Client: The target is a head decoration protein from Negativicutes: MAELVQNVSSQNFDGLIGGTYPHLLTAGVTIVAGAGALKRGTVLGKVSASGKYTTADSSKTDGSQTGCAILINDVDASGEDDVVTEAYVAGMFNADKLIFGSSDTRAKQEDNLVLHNIYLTANH

The starting nanobody, numbered sequentially, is: EVQLVESGGGVVQPGGSLRLSCVASRIDYSLGIIAWYRQTPGNQRDWLATINTGGSTYYADSVKGRFTVSRDNAKNTVYLQMNSLRPEDTALYYCRDRFYDYWGQGTLVTVSS

Predicted starting complex, target first:
């Protein structure tokens, strides 16, 4: 629990975090095997049936169409196994540093993210 | 409930080819991320290949270059093309949907002269 809030300033080494309010919240997530190699800042969606995460894709209907988390660390889910990692589930982020799926944009996902307490700024 | 159904197994000579198919038992279920596995008696299932909904593919080193996974979303079918088959490829082959953790019953491939 204490480790969820530590290192906030060190977590902004790349400018992903856009502000100190609202506070960053993190949660453990499982990235489904086959999601591929994902970079920090990837917008994640949750597959409703399994509760596992993959890159959000607004064209889907399986639950992953709704961006709801931001990947904290690079992960490689291109092998056999799911990858357990952490994601931001609330906070203020620089939209320019987010990574959207190839068919997605900030415009398609921003309202979804706001509903999940993830707010976007155009600077920092 | 949804079950996956594999087909296309059979007996082939070394160096031969087979194409396996994976479909869902219900027409209203679209296949998610599909992984192929194989199992020999007394061993755990070995992962071979995965294809995601966007068509990106990932392979175990043991089959890279010989096996190709593909999908036809219009037919809701995933394929495993197996080329340059060897006797050690003899196994029961399964597909698995990673979104819902559905498995098939398996299709037998025998490579022998």
């Amino acid at each position: 629990m204490a480790e969820l809030v530590q290192n906030v300033s060190s977590q902004n080494f790349d400018g992903l975090i856009g502000g100190t309010y609202p506070h960053l919240l993190t949660a453990g997530v499982t990235i489904v095997a086959g999601a591929g190699a994902l970079k920090r800042g990837t917008v994640l969606g949750k597959v409703s049936a399994s509760g596992k995460y993959t890159t959000a894709d607004s064209s889907k209907t399986d639950g992953s169409q709704t961006g709801c988390a931001i990947l904290i660390n690079d992960v490689d889910a291109s092998g056999e196994d799911d990858v357990v990692t952490e994601a931001y589930v609330a906070g203020m982020f620089n939209a320019d540093k987010l990574i959207f799926g190839s068919s997605d944009t900030r415009a398609k996902q921003e309202d979804n993210l706001v509903l999940h307490n993830i707010y976007l700024t155009a600077n920092h | 409930e949804v079950q996956l159904v594999e087909s296309g197994g059979g007996v082939v000579q070394p160096g031969g080819s087979l194409r396996l198919s994976c479909v869902a038992s219900r027409i209203d279920y679209s296949l998610g991320i599909i992984a192929w596995y194989r199992q020999t008696p007394g061993n755990q299932r070995d992962w071979l290949a995965t294809i995601n909904t966007g068509g990106s593919t990932y392979y175990a080193d043991s089959v890279k270059g010989r096996f190709t996974v593909s999908r036809d979303n219009a037919k809701n079918t995933v394929y495993l093309q197996m080329n340059s088959l060897r006797p050690e490829d003899t196994a029961l082959y399964y597909c698995r949907d990673r979104f819902y953790d559905y498995w098939g019953q398996g299709t037998l491939v025998t490579v022998s002269s």

Consultant: Every structure and binding outcome here is a computational prediction, not an assay result.

Client: The first mutant carries N52F, Y58Q and Y100W. In the binder's CDR2, Asn52 hydrogen-bonds to the backbone of target Gly34, and Tyr58 lies against target Gly34, Gly36 and Ser78. In CDR3, Tyr100 touches target Ala49. Is it a stronger binder than the start, or a weaker one?

Consultant: A far weaker one is predicted, with no reliable bound structure. Phenylalanine's side chain cannot make that hydrogen bond, but the blame could lie with any of the edits. The starting design remains the current lead.

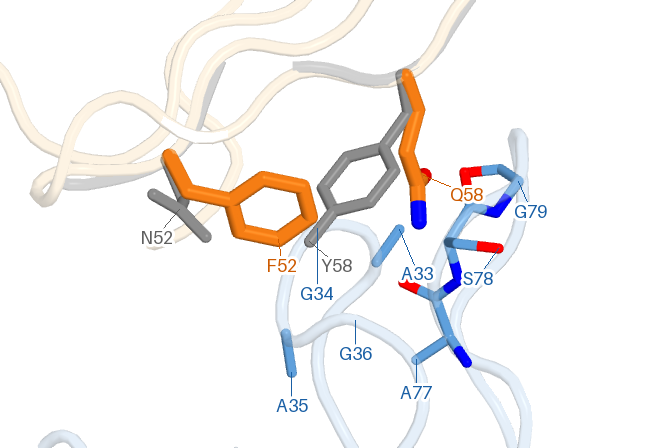
Y58Q and N52F overlaid on the earlier pose near target Gly34, Gly36 and Ser78, with old side chains gray, new ones orange and target residues blue. Here and below, any dashes link polar atoms that lie close in one sampled model; the text counts only contacts that most of the models share.

Client: Rate I33V, Y58N and Y100W together. Binder Ile33, in CDR1, rests on target Val32 and Gly34.

Consultant: Very harmful, by prediction, with no convincing pose. Shrinking positions 33 and 58 may remove packing, though their effects can't be separated from the tryptophan's.

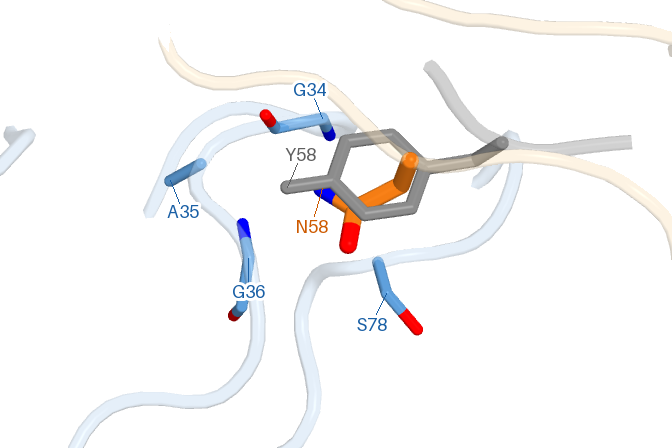
Y58N beside target Gly34, Gly36 and Ser78.

Client: Binder Phe99, in CDR3, packs against target Val32 and Val47, and its backbone hydrogen-bonds to target Ser50. Does F99D weaken or strengthen binding?

Consultant: It strengthens predicted binding, so this mutant becomes the current lead. Asp99 keeps the Val47 contact, loses the others and sits near the like-charged target Asp62. Those contacts don't explain the gain.

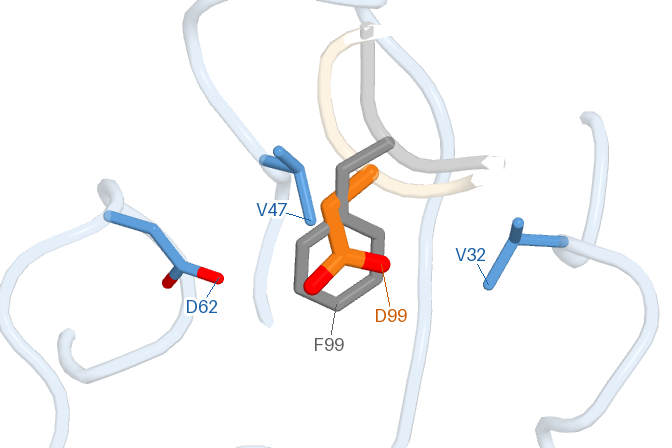
F99D with target Val32, Val47 and Asp62.

Client: Would I33L, N52D and R98N be a gain or a loss? The first two alter contacts with target Gly34. Binder Arg98, in CDR3, salt-bridges target Asp82 and hydrogen-bonds to the Glu80 backbone, while lying near the positive Lys52.

Consultant: A large predicted loss, leaving no dependable pose. Asparagine is too short and uncharged to stand in for arginine, which is one possible cause among these edits.

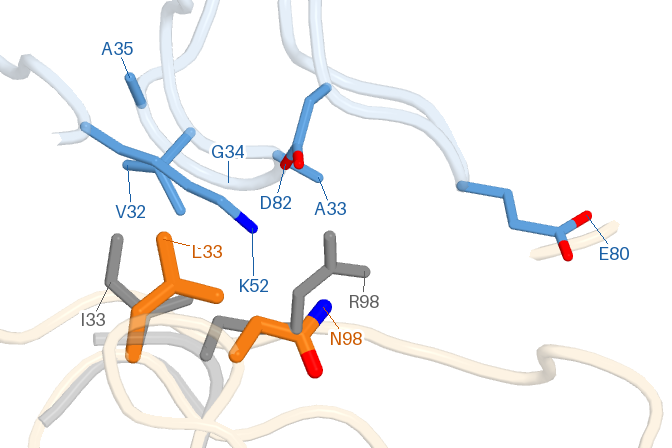
R98N and I33L overlaid on the earlier pose near target Val32, Gly34, Glu80 and Asp82.

Client: Can you tell me whether Y100I, replacing the ring against target Ala49, makes this a weaker binder?

Consultant: Not weaker, just about equivalent in the predictions. Ile100 only grazes Ala49, while binder Asp101 gains a salt bridge to target Lys52, which may compensate. The current lead stays.

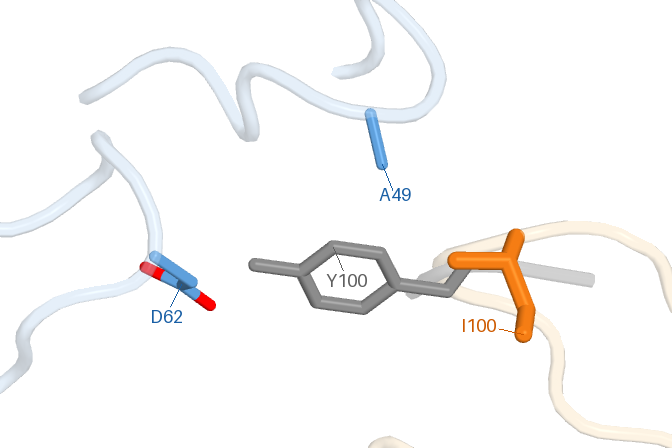
Y100I near target Ala49 and Asp62.

Client: What happens with Y58L and Y100H, which replace the tyrosines on the target's Gly34 loop and Ala49?

Consultant: Predicted binding deteriorates sharply, and the complex cannot be modelled with confidence. Leucine is hydrophobic but lacks a flat face, which may matter, though the histidine could contribute too.

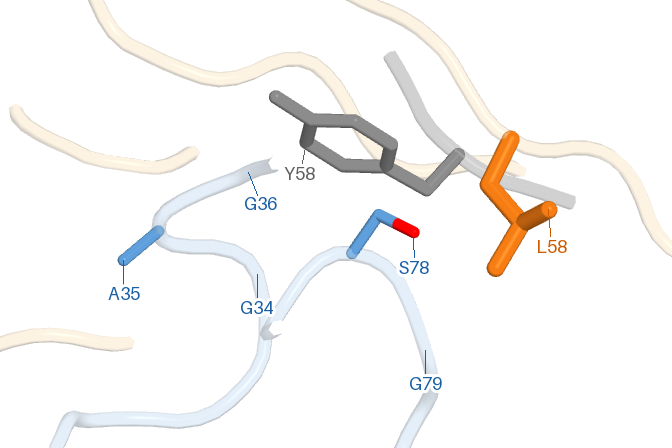
Y58L beside target Gly34, Gly36 and Ser78.

Client: Take I33L with D99M, where Ile33 touches target Val32 and Gly34, and Asp99 touches target Val47. Stronger than the current lead, or weaker?

Consultant: Weaker, as computed. Leu33 keeps the same partners, Met99 touches Val47 and restores the backbone bond to Ser50, and binder Asp101 pairs with target Lys52. These favorable-looking contacts leave the decline unexplained.

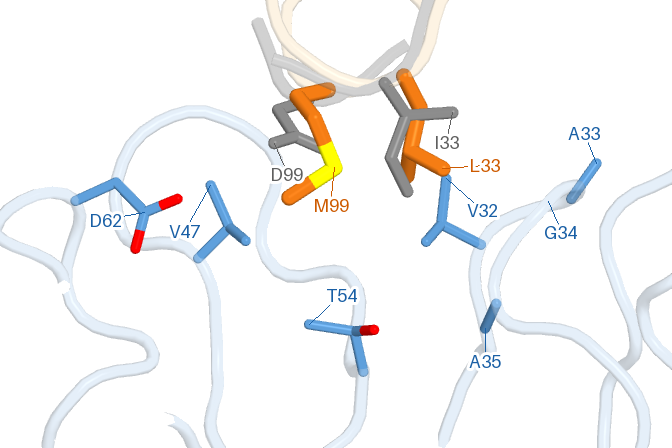
D99M and I33L with target Val32, Gly34, Val47 and Asp62.

Client: Rate N52I with Y100E, changing the residue bonded to target Gly34 and the one against target Ala49.

Consultant: Most likely very harmful: no credible pose is predicted. Isoleucine has no polar group to offer the Gly34 backbone, and glutamate puts a charge by a nonpolar contact. Either could be responsible.

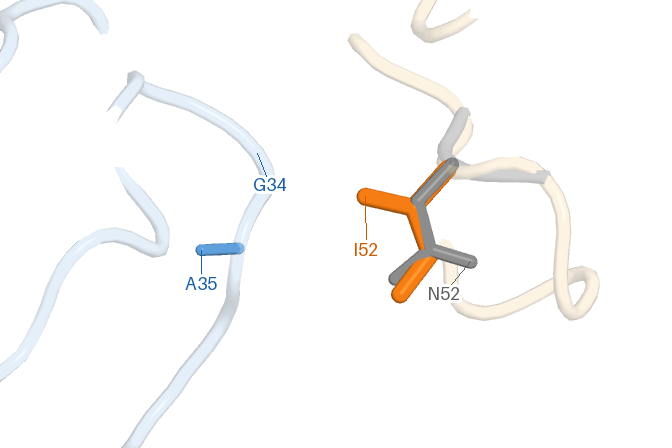
N52I overlaid on the earlier pose beside target Gly34 and Ala35.

Client: Does Y58S alone, replacing the ring over target Gly34, Gly36 and Ser78, weaken or strengthen binding?

Consultant: It greatly weakens predicted binding, and the pose becomes unreliable. Glycines have no side chain, so they expose backbone that a flat ring can lie against. Serine keeps a hydroxyl but presumably cannot cover that surface.

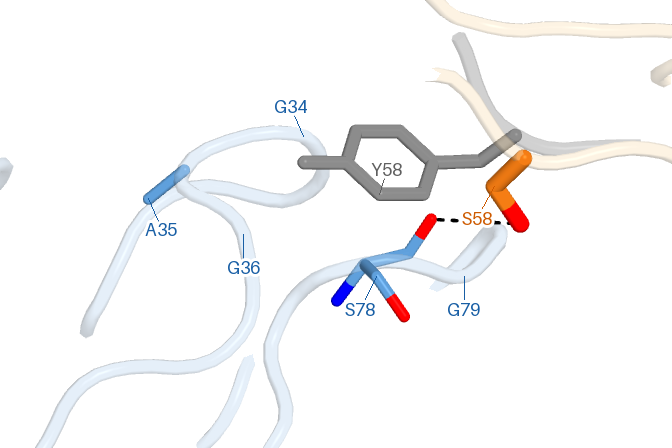
Y58S beside target Gly34, Gly36 and Ser78.

Client: Would Y58M, R98E and D99A be a gain or a loss? The old residues meet the target's glycines, Asp82 and Val47, respectively.

Consultant: A heavy loss is expected, with no trustworthy pose. Glutamate could repel Asp82 where arginine attracted it, but the ring at 58 is gone too, so the cause is uncertain.

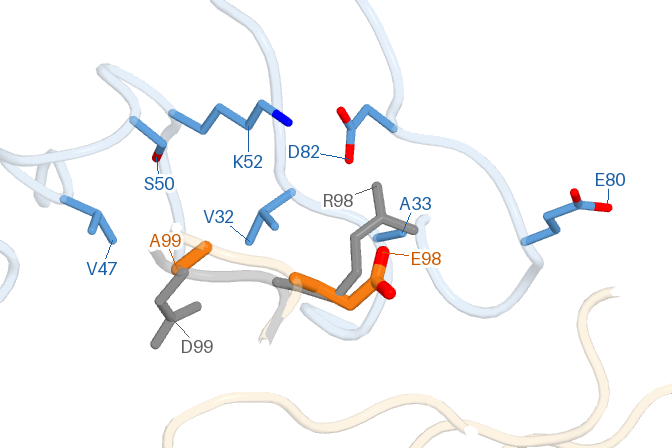
R98E and D99A overlaid on the earlier pose near target Val47, Lys52, Glu80 and Asp82.

Client: Do Y58F and Y100L, at the contacts with the target's glycines and Ala49, make a weaker binder?

Consultant: No, the predicted binding is about equivalent, and the current lead stands. Phe58 still covers Gly34, Gly36 and Ser78, and Leu100 meets Ala49. This suggests that the ring at 58 matters more than its hydroxyl.

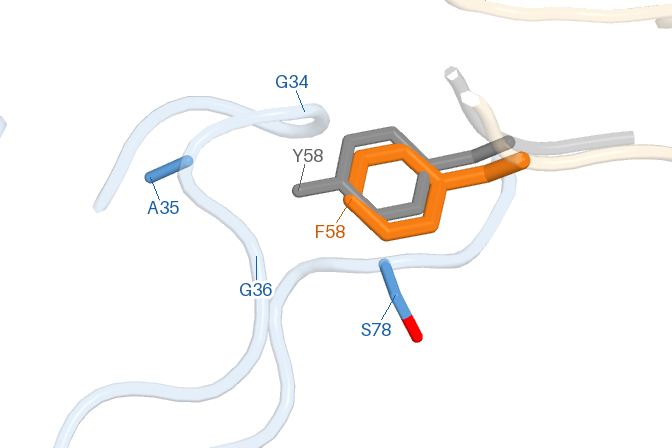
Y58F beside target Gly34, Gly36 and Ser78.

Client: What happens when Y58T alone replaces the tyrosine on that glycine patch?

Consultant: Computed binding falls steeply, without a well-defined pose. Threonine is short and branched and, like serine, probably cannot supply a broad enough face.

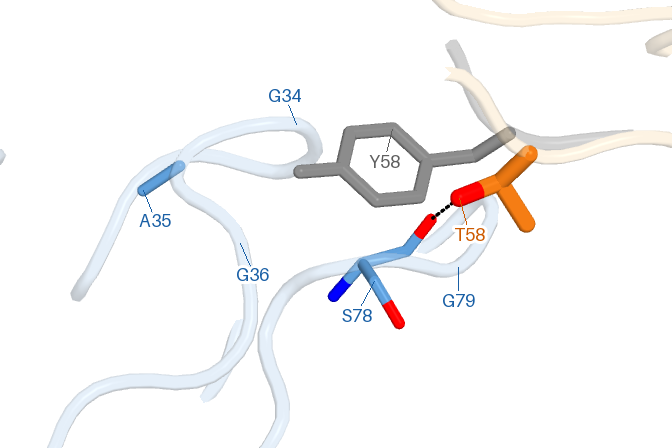
Y58T beside target Gly34, Gly36 and Ser78.

Client: Y100F removes the hydroxyl from the ring touching target Ala49. A stronger binder, or a weaker one?

Consultant: A weaker one, in the model, although Phe100 still touches Ala49. The missing hydroxyl isn't a sufficient explanation, since isoleucine also lacks it and holds level.

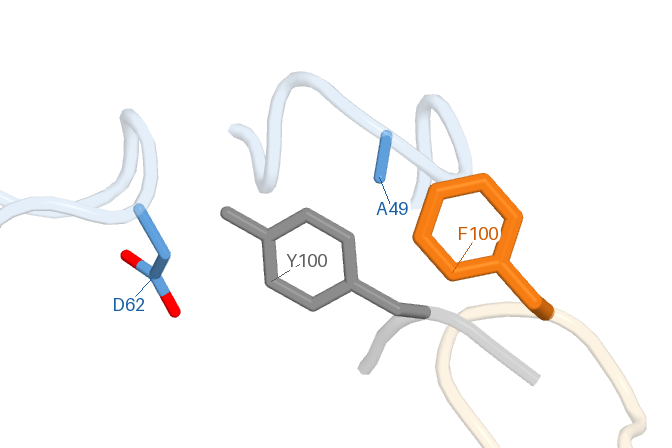
Y100F near target Ala49 and Asp62.

Client: Rate Y58A with D99Y, changing the ring on the target's glycines and the aspartate by target Val47.

Consultant: Predicted to be very harmful, with no settled pose. Losing the ring at 58 may be enough, so this says little about tyrosine at 99.

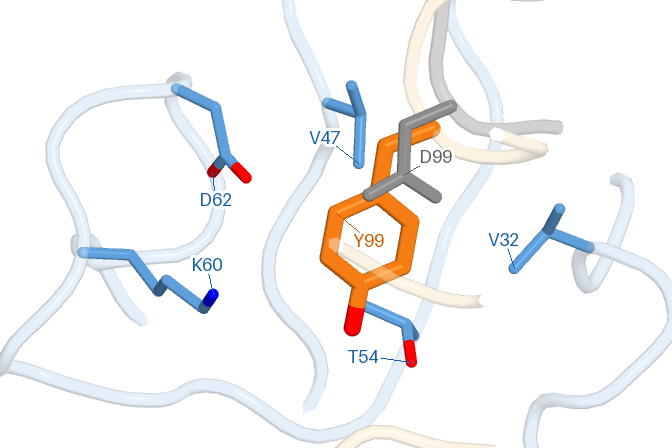
D99Y with target Val32, Val47, Lys60 and Asp62.

Client: Do N52S and Y100F, at the hydrogen bond to target Gly34 and the contact with target Ala49, weaken or strengthen binding?

Consultant: They weaken predicted binding greatly, and no firm pose emerges. Y100F alone is milder, which suggests that N52S adds damage. Serine may be too short to reach the Gly34 backbone.

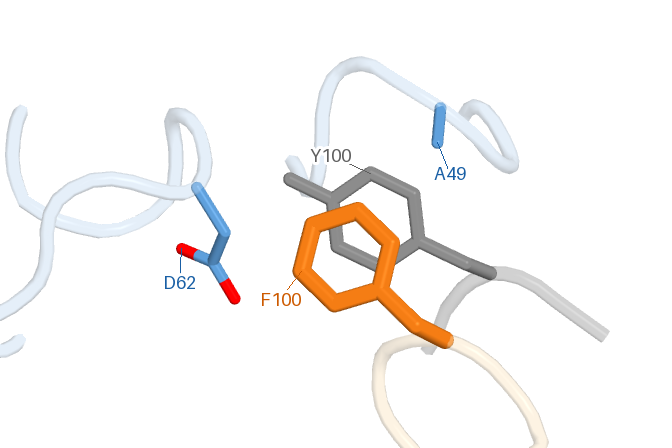
Y100F near target Ala49 and Asp62.

Client: Would Y58L, R98F and D99L be a gain or a loss? They replace the residues on the target's glycines, Asp82 and Val47.

Consultant: A large computed loss, with no reliable complex. Hydrophobic bulk probably can't replace a flat ring and a salt bridge, though no edit can be singled out.

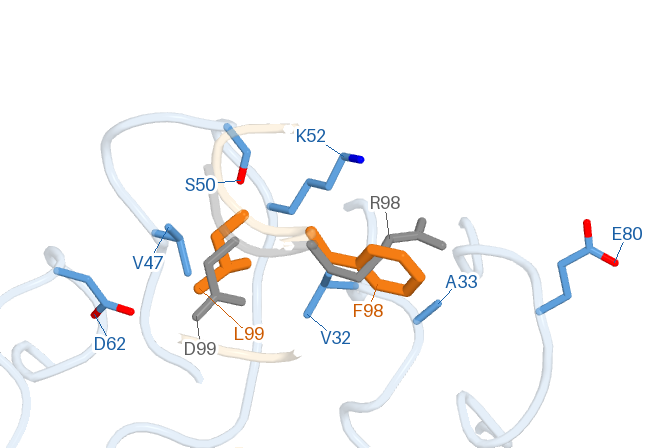
R98F and D99L overlaid on the earlier pose near target Val47, Lys52 and Glu80.

Client: Do G32D, Y58W and D99P make a weaker binder? Binder Gly32, in CDR1, has no steady contact, Tyr58 covers the target's glycines and Ser78, and Asp99 touches target Val47 near Asp62.

Consultant: Not weaker; far stronger by prediction, and this mutant becomes the current lead. Asp32 salt-bridges target Lys60, though it is near Asp62. Trp58 extends the old packing to target Gly79. Pro99 rests on target Val32 and Val47, with a backbone bond to Ser50.

Elsewhere in the binder, Thr50 now packs against Gly79, and both it and framework Trp47 hydrogen-bond to that glycine's backbone, while Thr53 loses its bond to Lys60. A broader ring, a new charge pair and a stiffer CDR3 could all help, but none is tested alone.

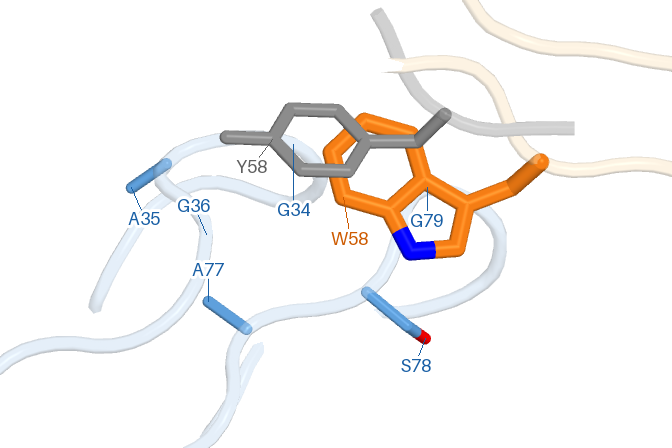
Y58W with target Gly34, Gly36, Ser78 and Gly79.

Client: Binder Ile33 now touches just target Gly34. What happens with I33F?

Consultant: Predicted binding deteriorates badly, and the pose is no longer dependable. The ring is probably too bulky here, even though a ring suits the same target loop from position 58.

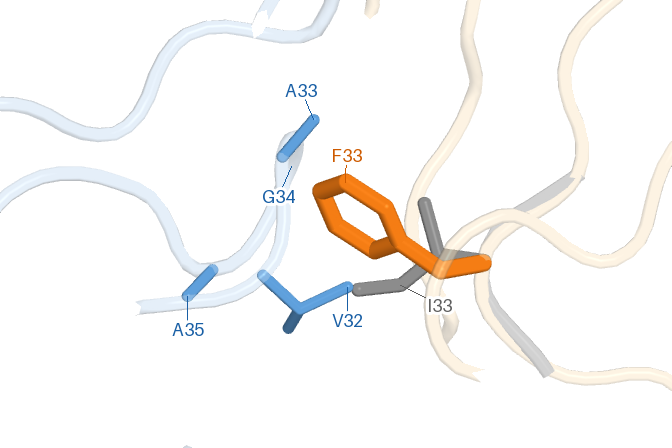
I33F overlaid on the earlier pose near target Val32 and Gly34.

Client: Consider Y100H with D101E. In the current lead's CDR3, Tyr100 packs against target Val47 and Asp62 and hydrogen-bonds to Asp62, while Asp101 salt-bridges target Lys52. Stronger or weaker?

Consultant: Stronger, as predicted, so both edits are kept. His100 and Glu101 retain the same contacts, so the partners alone don't explain the gain. A smaller polar ring or a longer acidic side chain might fit them better.

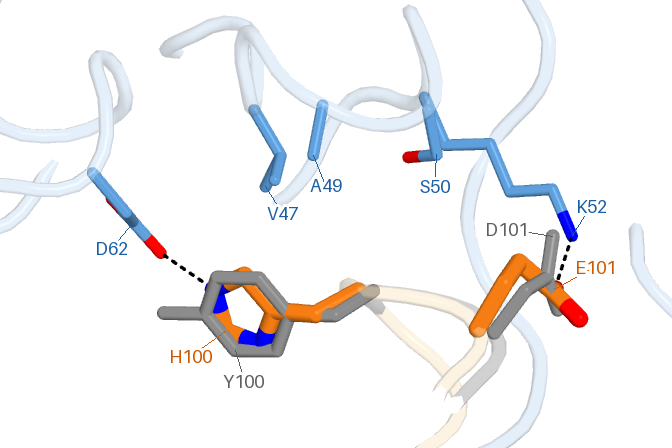
Y100H and D101E with target Val47, Lys52 and Asp62.

Client: Which design is best overall?

Consultant: That mutant, which differs from the start by G32D, Y58W, F99P, Y100H and D101E. It has a confidently modelled interface and is predicted to bind far better than the start.

Its sequence is: EVQLVESGGGVVQPGGSLRLSCVASRIDYSLDIIAWYRQTPGNQRDWLATINTGGSTWYADSVKGRFTVSRDNAKNTVYLQMNSLRPEDTALYYCRDRPHEYWGQGTLVTVSS

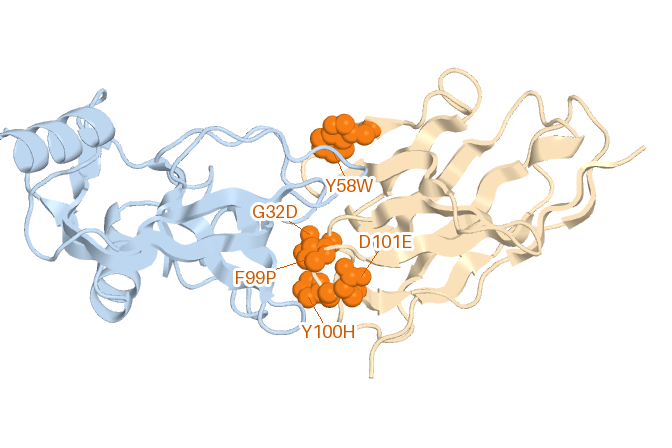
The whole final complex, with the target pale blue, the binder pale orange and side chains that differ from the start as orange spheres.

Client: What does this target want from a binder?

Consultant: The predictions most clearly favor an aromatic ring at binder position 58, over target Gly34, Gly36 and Ser78, with tryptophan also reaching Gly79. They favor keeping Ile33 and Asn52 against Gly34, and Trp47 and Thr50 at the Gly79 backbone.

Around that patch they favor complementary charges: binder Arg98 for target Asp82, Asp32 for target Lys60, and Glu101 for target Lys52. The best design also has a compact Pro99 against target Val32 and Val47, and a polar ring, His100, bonded to target Asp62. These choices come from combined edits, so their individual worth is uncertain.

The predictions argue against nonaromatic residues at 58 and phenylalanine at 33, 99 or 100. Replacing Asn52 or Arg98 also looks risky, although those positions only ever change alongside others.